Q: A proline lies between a glutamine and a glycine at this site on YecD, an isochorismatase family protein from Pseudomonadota. How does a 94-residue minibinder meet it?

The target: MRSPLPPRGAVLLLIDLQCAIDHPSWGERNNPGAERQVARLLAHWRAQGWPVWHVRHDSTDATSHYRPGQPGHAFKPETAPIAGESIIPKQTNSAFIGTDLEKTLRDHGHDALVVAGVITNNSVEATVRMAGNLGLQAWLVADGCFTFARTDWHGTPRSAEDIHAMSLANLDGEYCTVVTADALLNALG

The starting binder: DDDDDDELQRLAARLRNFEVSKADALDLLARLIDALEDEDDEARWYAEWYFERFEEEDEEDEDDEDAEIYAARFRQIVDFVLARRRRRRSSSSS

Backbone model:
């Protein structure tokens, strides 16, 4: 049974918020204010002393902007980790694959996640789907995520917002509860 | 060496403070990247991107939150370039 709002003290899990996502090769994004919304959530979680965990993508693809040792690999400063916040390195789209994330959550008694980050239909979606399948409760912050335009399977161009909205629709109610940053901050105040 | 690092640090300070035009900033960044003796076109792309977004922000009656975000991102790229240069110089001298 899904709750409309997370419990106080849920883990804030931030996905792949690294400079690589700003590289021009991605194209046009939606949600230009997403990092600001994440920063608002971070400020609240930090003020409350609630857990903040950062997923860092460490691409193994030599051509990827997310590969270690490149400027794109660095966390974006406005959402970067501070002392006491965990960093979970991953090499796939799912933050649970090949990482200690599930074990660490279980060891600390955490079963509720508030998820934001990039991109909506890749690492965010993969991680949220797996969280749901693992029996964790997930809340996905719609305005704290973004993606890019794509051509669909039939060759039709779709805007970044179309891709984002469809990804959220496929996840909401099945793997997570989709929320906004304002709904969370107003409720968890 | 020390004189080169001092010059690069002064140039980096000008870039961090946005005390130069976009054309001058891009030229200074290109000189910083070229001084690394590598083909780090990615650092150049991020720096140019963030500087352009900062320059394209119209000043509004608001608190300039978008401009400050792009400035912070730009400064991070400058710092990355300087740190990579210092690391490579240490490796070369050994």
């Amino acid at each position: 049974m899904r709750s409309p709002l997370p419990p106080r003290g849920a883990v804030l899990l931030l996905i792949d918020l690294q400079c690589a996502i700003d590289h021009p090769s991605w194209g046009e994004r939606n949600n230009p204010g997403a990092e600001r919304q994440v920063a608002r959530l971070l400020a609240h979680w930090r003020a409350q002393g609630w857990p903040v965990w950062h997923v860092r993508h460490d691409s193994t693809d030599a051509t990827s902007h997310y590969r270690p040792g490149q400027p794109g690999h660095a966390f974006k400063p406005e959402t970067a980790p501070i002392a006491g916040e965990s960093i979970i390195p991953k090499q796939t789209n799912s933050a649970f694959i090949g990482t200690d994330l599930e074990k660490t959550l279980r060891d600390h008694g955490h079963d509720a996640l508030v998820v934001a980050g990039v991109i909506t239909n890749n690492s965010v979606e993969a991680t949220v789907r797996m969280a749901g399948n693992l029996g964790l409760q997930a809340w996905l912050v719609a305005d704290g995520c973004f993606t890019f335009a794509r051509t669909d399977w039939h060759g039709t161009p779709r805007s970044a917002e179309d891709i984002h909205a469809m990804s959220l629709a496929n996840l909401d109610g099945e793997y997570c509860t989709v929320v906004t940053a304002d709904a969370l901050l107003n409720a968890l105040g | 060496d020390d004189d080169d690092d001092d010059e690069l640090q002064r140039l980096a300070a000008r870039l961090r403070n946005f005390e130069v035009s976009k054309a001058d900033a891009l030229d200074l960044l290109a000189r910083l990247i070229d001084a690394l003796e590598d083909e780090d076109d990615e650092a150049r792309w991020y720096a140019e991107w963030y500087f352009e977004r900062f320059e394209e922000e119209d000043e509004e009656d608001e608190d300039d939150e978008d401009a400050e975000i792009y400035a912070a991102r730009f400064r991070q790229i400058v710092d990355f370039v300087l740190a990579r240069r210092r690391r490579r110089r240490s490796s070369s001298s050994s």

A: Binder helices 3 and 5 both touch that proline, the target's P71, and reach nearby histidines and charged residues. All structures and binding changes here are computed, not measured.

Q: Is E42L+Y46T in the binder something I'd regret ordering?

A: Probably; predicted binding gets far worse, with no reliable placement. E42 hydrogen-bonds to the target's H65, which leucine's side chain cannot do. Threonine is probably too small to replace Y46 across the target's C19, A20, H23, P71 and G72.

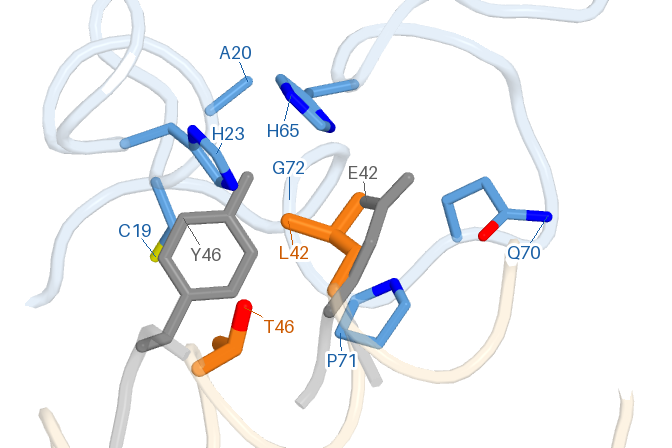
E42L+Y46T near the target's H23, H65 and P71, with old side chains gray, new ones orange and target residues blue. The close-ups each come from a single predicted structure, whose polar contacts are dashed; the text follows the consensus of the predictions, so the two can differ.

Q: Evaluate A72D+R73K: better binder, worse or equivalent?

A: Much worse, by prediction, and the pose is uncertain. R73 forms salt bridges with the target's D22, E35 and E78, which lysine's single amine may struggle to span. Aspartate also puts charge where A72 meets the target's P77.

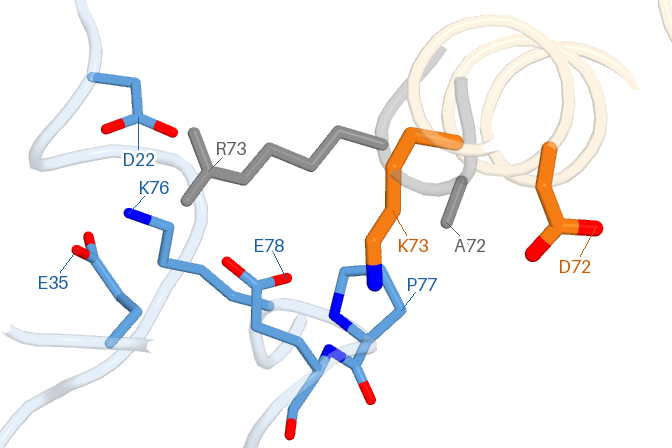
A72D+R73K laid onto the earlier pose, near the target's D22, E35, P77 and E78.

Q: Statement: D66W+F80I would impair recognition of the target. True?

A: True, predicted recognition suffers badly, leaving no dependable pose. Tryptophan cannot keep D66's salt bridge to the target's R36, and isoleucine lacks the ring that F80 lays against the target's Q70 and P71. Either could matter.

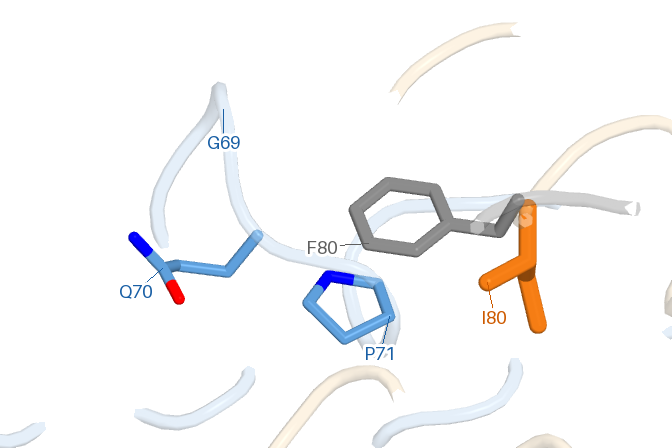
F80I beside the target's G69, Q70 and P71.

Q: Does E65Q+R84N retain less affinity than the baseline, our best design so far?

A: Yes, it is predicted to retain less, and its placement is unclear. Glutamine removes the charge pairing E65 with the target's R36, while R84 only grazes the target's G69. The lost charge is a plausible cause, though not isolated.

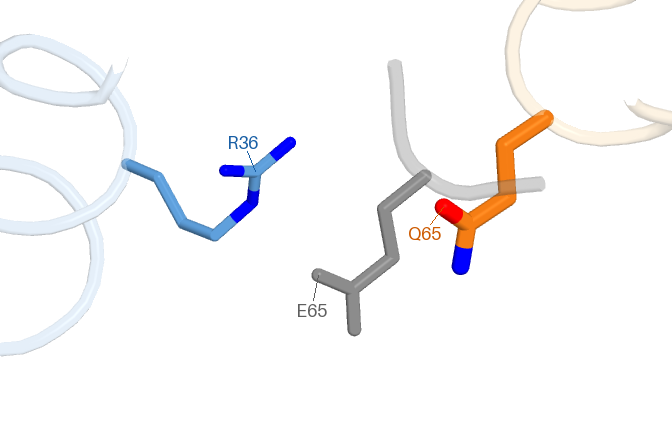
E65Q laid onto the earlier pose, beside the target's R36.

Q: Should W45E+Q76V keep, gain or lose binding?

A: It is likely to gain a lot, and becomes the baseline. W45 rests against the target's H23, whereas glutamate hydrogen-bonds to it. V76 gives up glutamine's hydrogen bond to the target's F75 backbone but touches C19 as well as P77, suggesting a nonpolar group suits this spot.

The binder's Y46 and W49 also gain contacts with the target's D22, while the E42 hydrogen bond and E65 salt bridge disappear. The two substitutions share the credit.

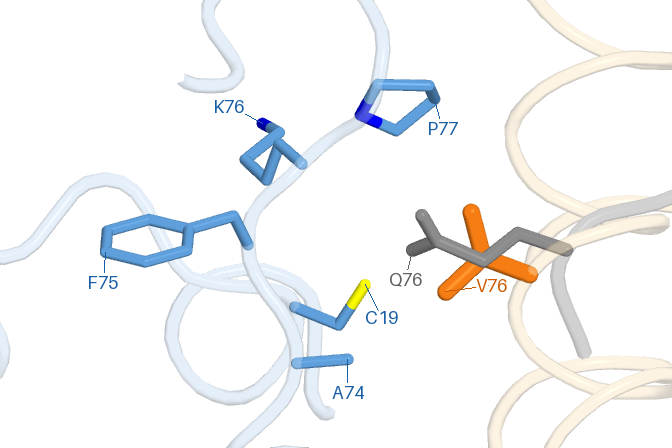
Q76V among the target's C19, F75 and P77.

Q: Would I regret ordering E45H+F80N?

A: Probably; predicted binding falls sharply, without a trustworthy pose. Histidine may not reproduce E45's hydrogen bond to the target's H23, and small, polar asparagine seems a poor replacement for F80 along the target's G69, Q70 and P71.

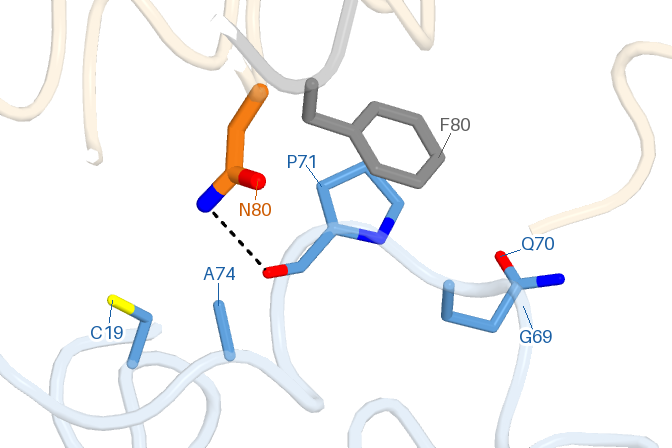
F80N near the target's G69, Q70 and P71.

Q: How does E65M+I69V rate: better, worse or equivalent?

A: Far worse, as modelled. M65 and V69 settle against the target's R36 and E78 respectively, where their predecessors only brush the surface, so local contacts don't explain the drop. Elsewhere E42 regains its hydrogen bond, but the binder's Y46 and W49 lose those new contacts with the target's D22, which may matter more.

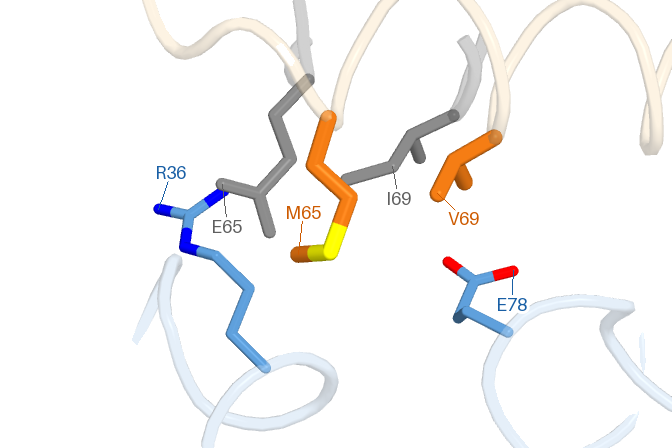
E65M+I69V beside the target's R36 and E78.

Q: Y46F+A71V would impair recognition. True?

A: Not true; predicted recognition improves, and both substitutions enter the baseline. Without tyrosine's hydroxyl, the ring leaves the target's D22 and reaches H65, keeping its other neighbours. The binder's E42 again hydrogen-bonds to that histidine, and A43 meets the target's P71.

Phenylalanine may sit better in this partly nonpolar patch. Binder position 71 has no steady target contact either way, but valine could help indirectly.

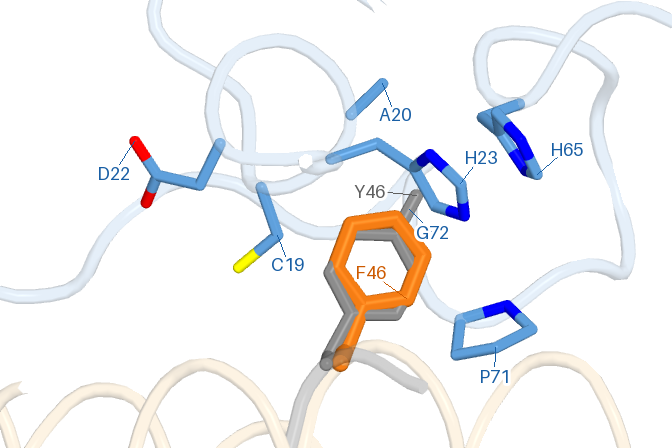
Y46F among the target's C19, A20, D22, H23, H65 and P71.

Q: Does A72R+R73Y hold less affinity than the baseline?

A: Yes, less is predicted. R72 adds a hydrogen bond to the target's P77 backbone, and Y73 bonds to the target's K76 and E78. However, R73's salt bridges vanish, and E42 loses the target's H65. Neutral hydrogen bonds seem a poor exchange for a positive charge among acids.

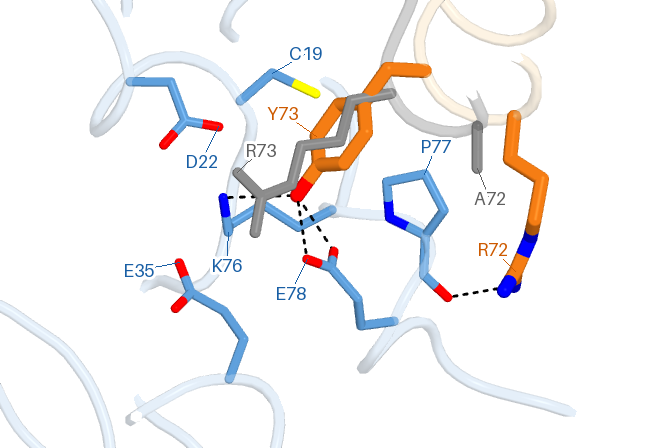
A72R+R73Y near the target's D22, E35, K76, P77 and E78.

Q: Is L29Q+W49H expected to keep, gain or lose binding?

A: It is likely to keep about the same, so the baseline stands. Like tryptophan, H49 hydrogen-bonds to the target's D22 backbone and touches D22 and P24, probably because both rings offer an NH donor. Binder position 29 has no lasting target contact.

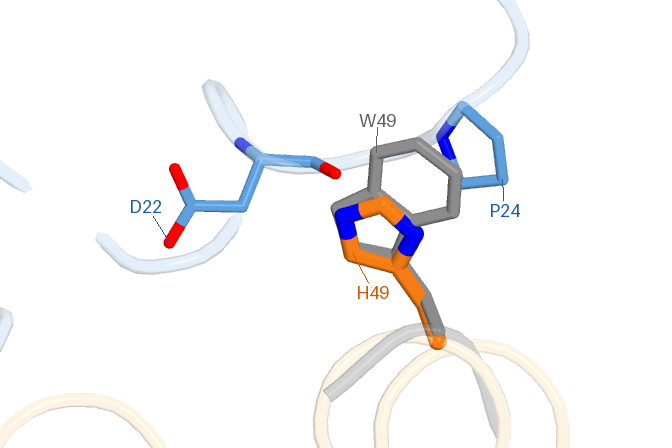
W49H beside the target's D22 and P24.

Q: Is V20L+F80V an order I'd regret?

A: Not really; predicted binding is roughly unchanged, and the baseline stays. V80 keeps the target's P71 while letting go of G69 and Q70, so a ring appears dispensable here. Binder position 20 makes no steady contact before or after.

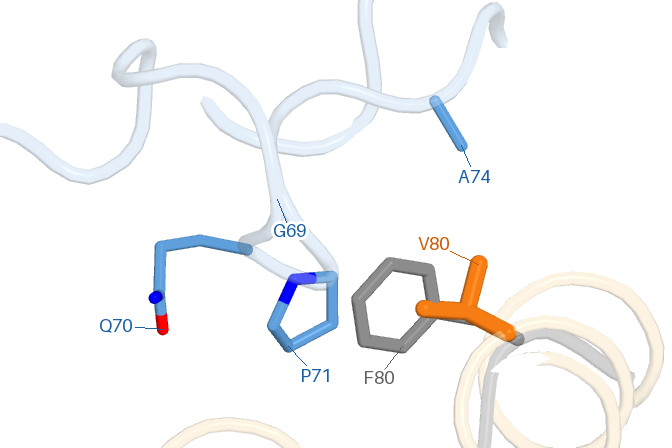
F80V near the target's G69, Q70 and P71.

Q: Evaluate E42L+D64F: better, worse or equivalent?

A: A much worse binder is predicted, with no settled pose. In this baseline, E42 both hydrogen-bonds to the target's H65 and pairs with R67, and leucine can do neither. D64 has no steady target contact, though replacing it could affect the binder's fold.

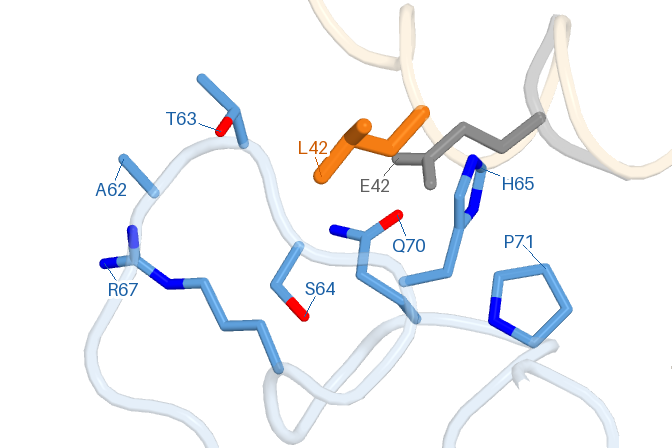
E42L near the target's H65, R67, Q70 and P71.

Q: Statement: A43T+F80L would impair recognition. True?

A: True, and severely in the prediction. L80 still meets the target's Q70 and P71, but T43 only skims the proline that alanine rests against. The binder's E42 also loses that proline, and E45 its hydrogen bond to the target's H23. Threonine's branch may displace helix 3, though leucine could contribute.

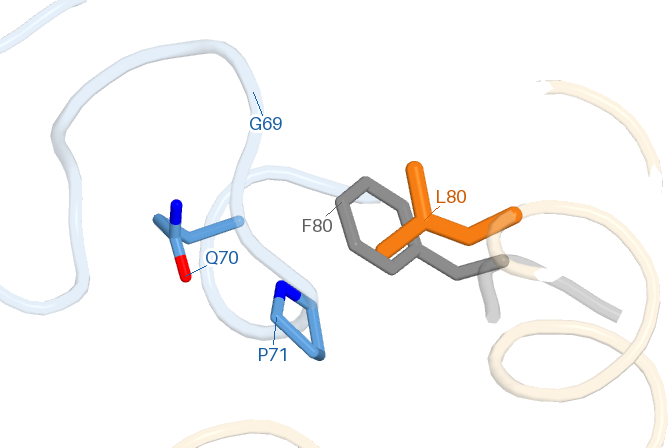
F80L beside the target's G69, Q70 and P71.

Q: Does E45K+F46R retain less affinity than the baseline?

A: Yes, far less is expected, and no convincing pose emerges. Lysine cannot accept a hydrogen bond from the target's H23 as glutamate can. Arginine brings charge to the patch around the target's C19, A20 and P71 that F46 covers, where burying it is probably costly.

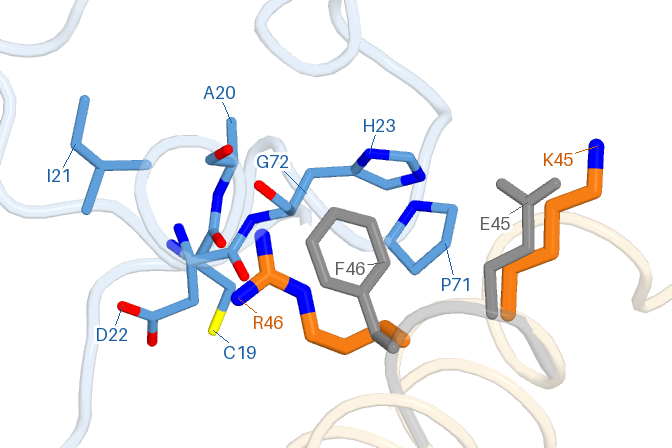
E45K+F46R laid onto the earlier pose, near the target's C19, A20, H23 and P71.

Q: Should F46Y+F80N keep, gain or lose binding?

A: It is likely to lose binding. Y46 returns to the target's D22 and leaves H65, while N80 retains only the target's P71. Valine keeps that same lone contact without an evident penalty, so asparagine's polarity, the restored hydroxyl or both may be responsible.

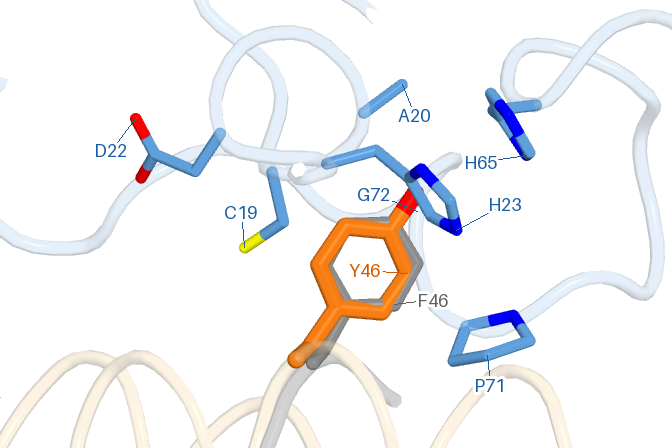
F46Y near the target's C19, D22, H23, H65 and P71.

Q: Would I regret ordering E42Y+A43G?

A: Probably; predicted binding is far weaker, and the pose is unresolved. Tyrosine cannot keep E42's salt bridge to the target's R67. Glycine removes A43's methyl from against the target's P71 and may loosen the helix.

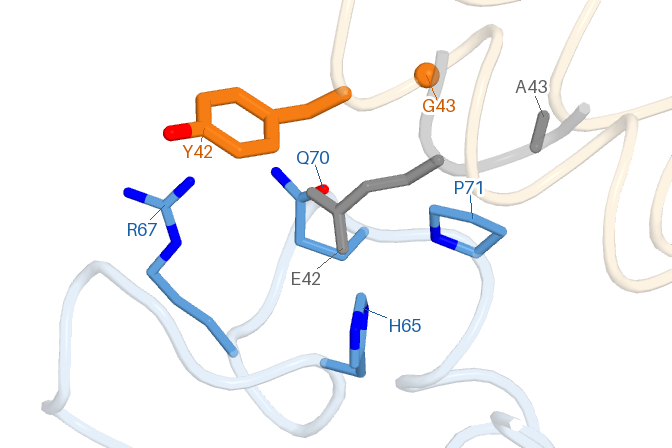
E42Y+A43G beside the target's H65, R67, Q70 and P71.

Q: Which design comes out best overall?

A: The one carrying W45E+Y46F+A71V+Q76V. It has a confidently modelled interface and is predicted to bind far better than the start.

Its sequence: DDDDDDELQRLAARLRNFEVSKADALDLLARLIDALEDEDDEAREFAEWYFERFEEEDEEDEDDEDAEIYVARFRVIVDFVLARRRRRRSSSSS

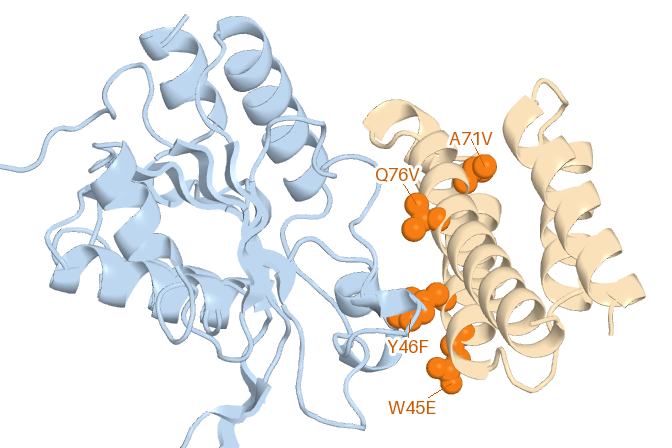
The final complex, target pale blue and binder pale orange, with side chains that differ from the start as orange spheres.

Q: What does this target want from a binder?

A: The predictions favor nonpolar side chains around its C19, P71 and P77: the binder's F46, a small A43, V76, I77, and phenylalanine or valine at 80. Polar partners surround them, with E42 for the target's H65 and R67, E45 for its H23, and R73 for its D22, E35 and E78. Beside the target's D22, the binder's Y50 supplies a hydrogen bond, as does either tryptophan or histidine at 49.

They disfavor variants that remove the charge at binder position 42 or 73, reverse it at 45, give up the ring at 46, replace A43 or put asparagine at 80. Because every substitution comes paired with another, these preferences remain inferences.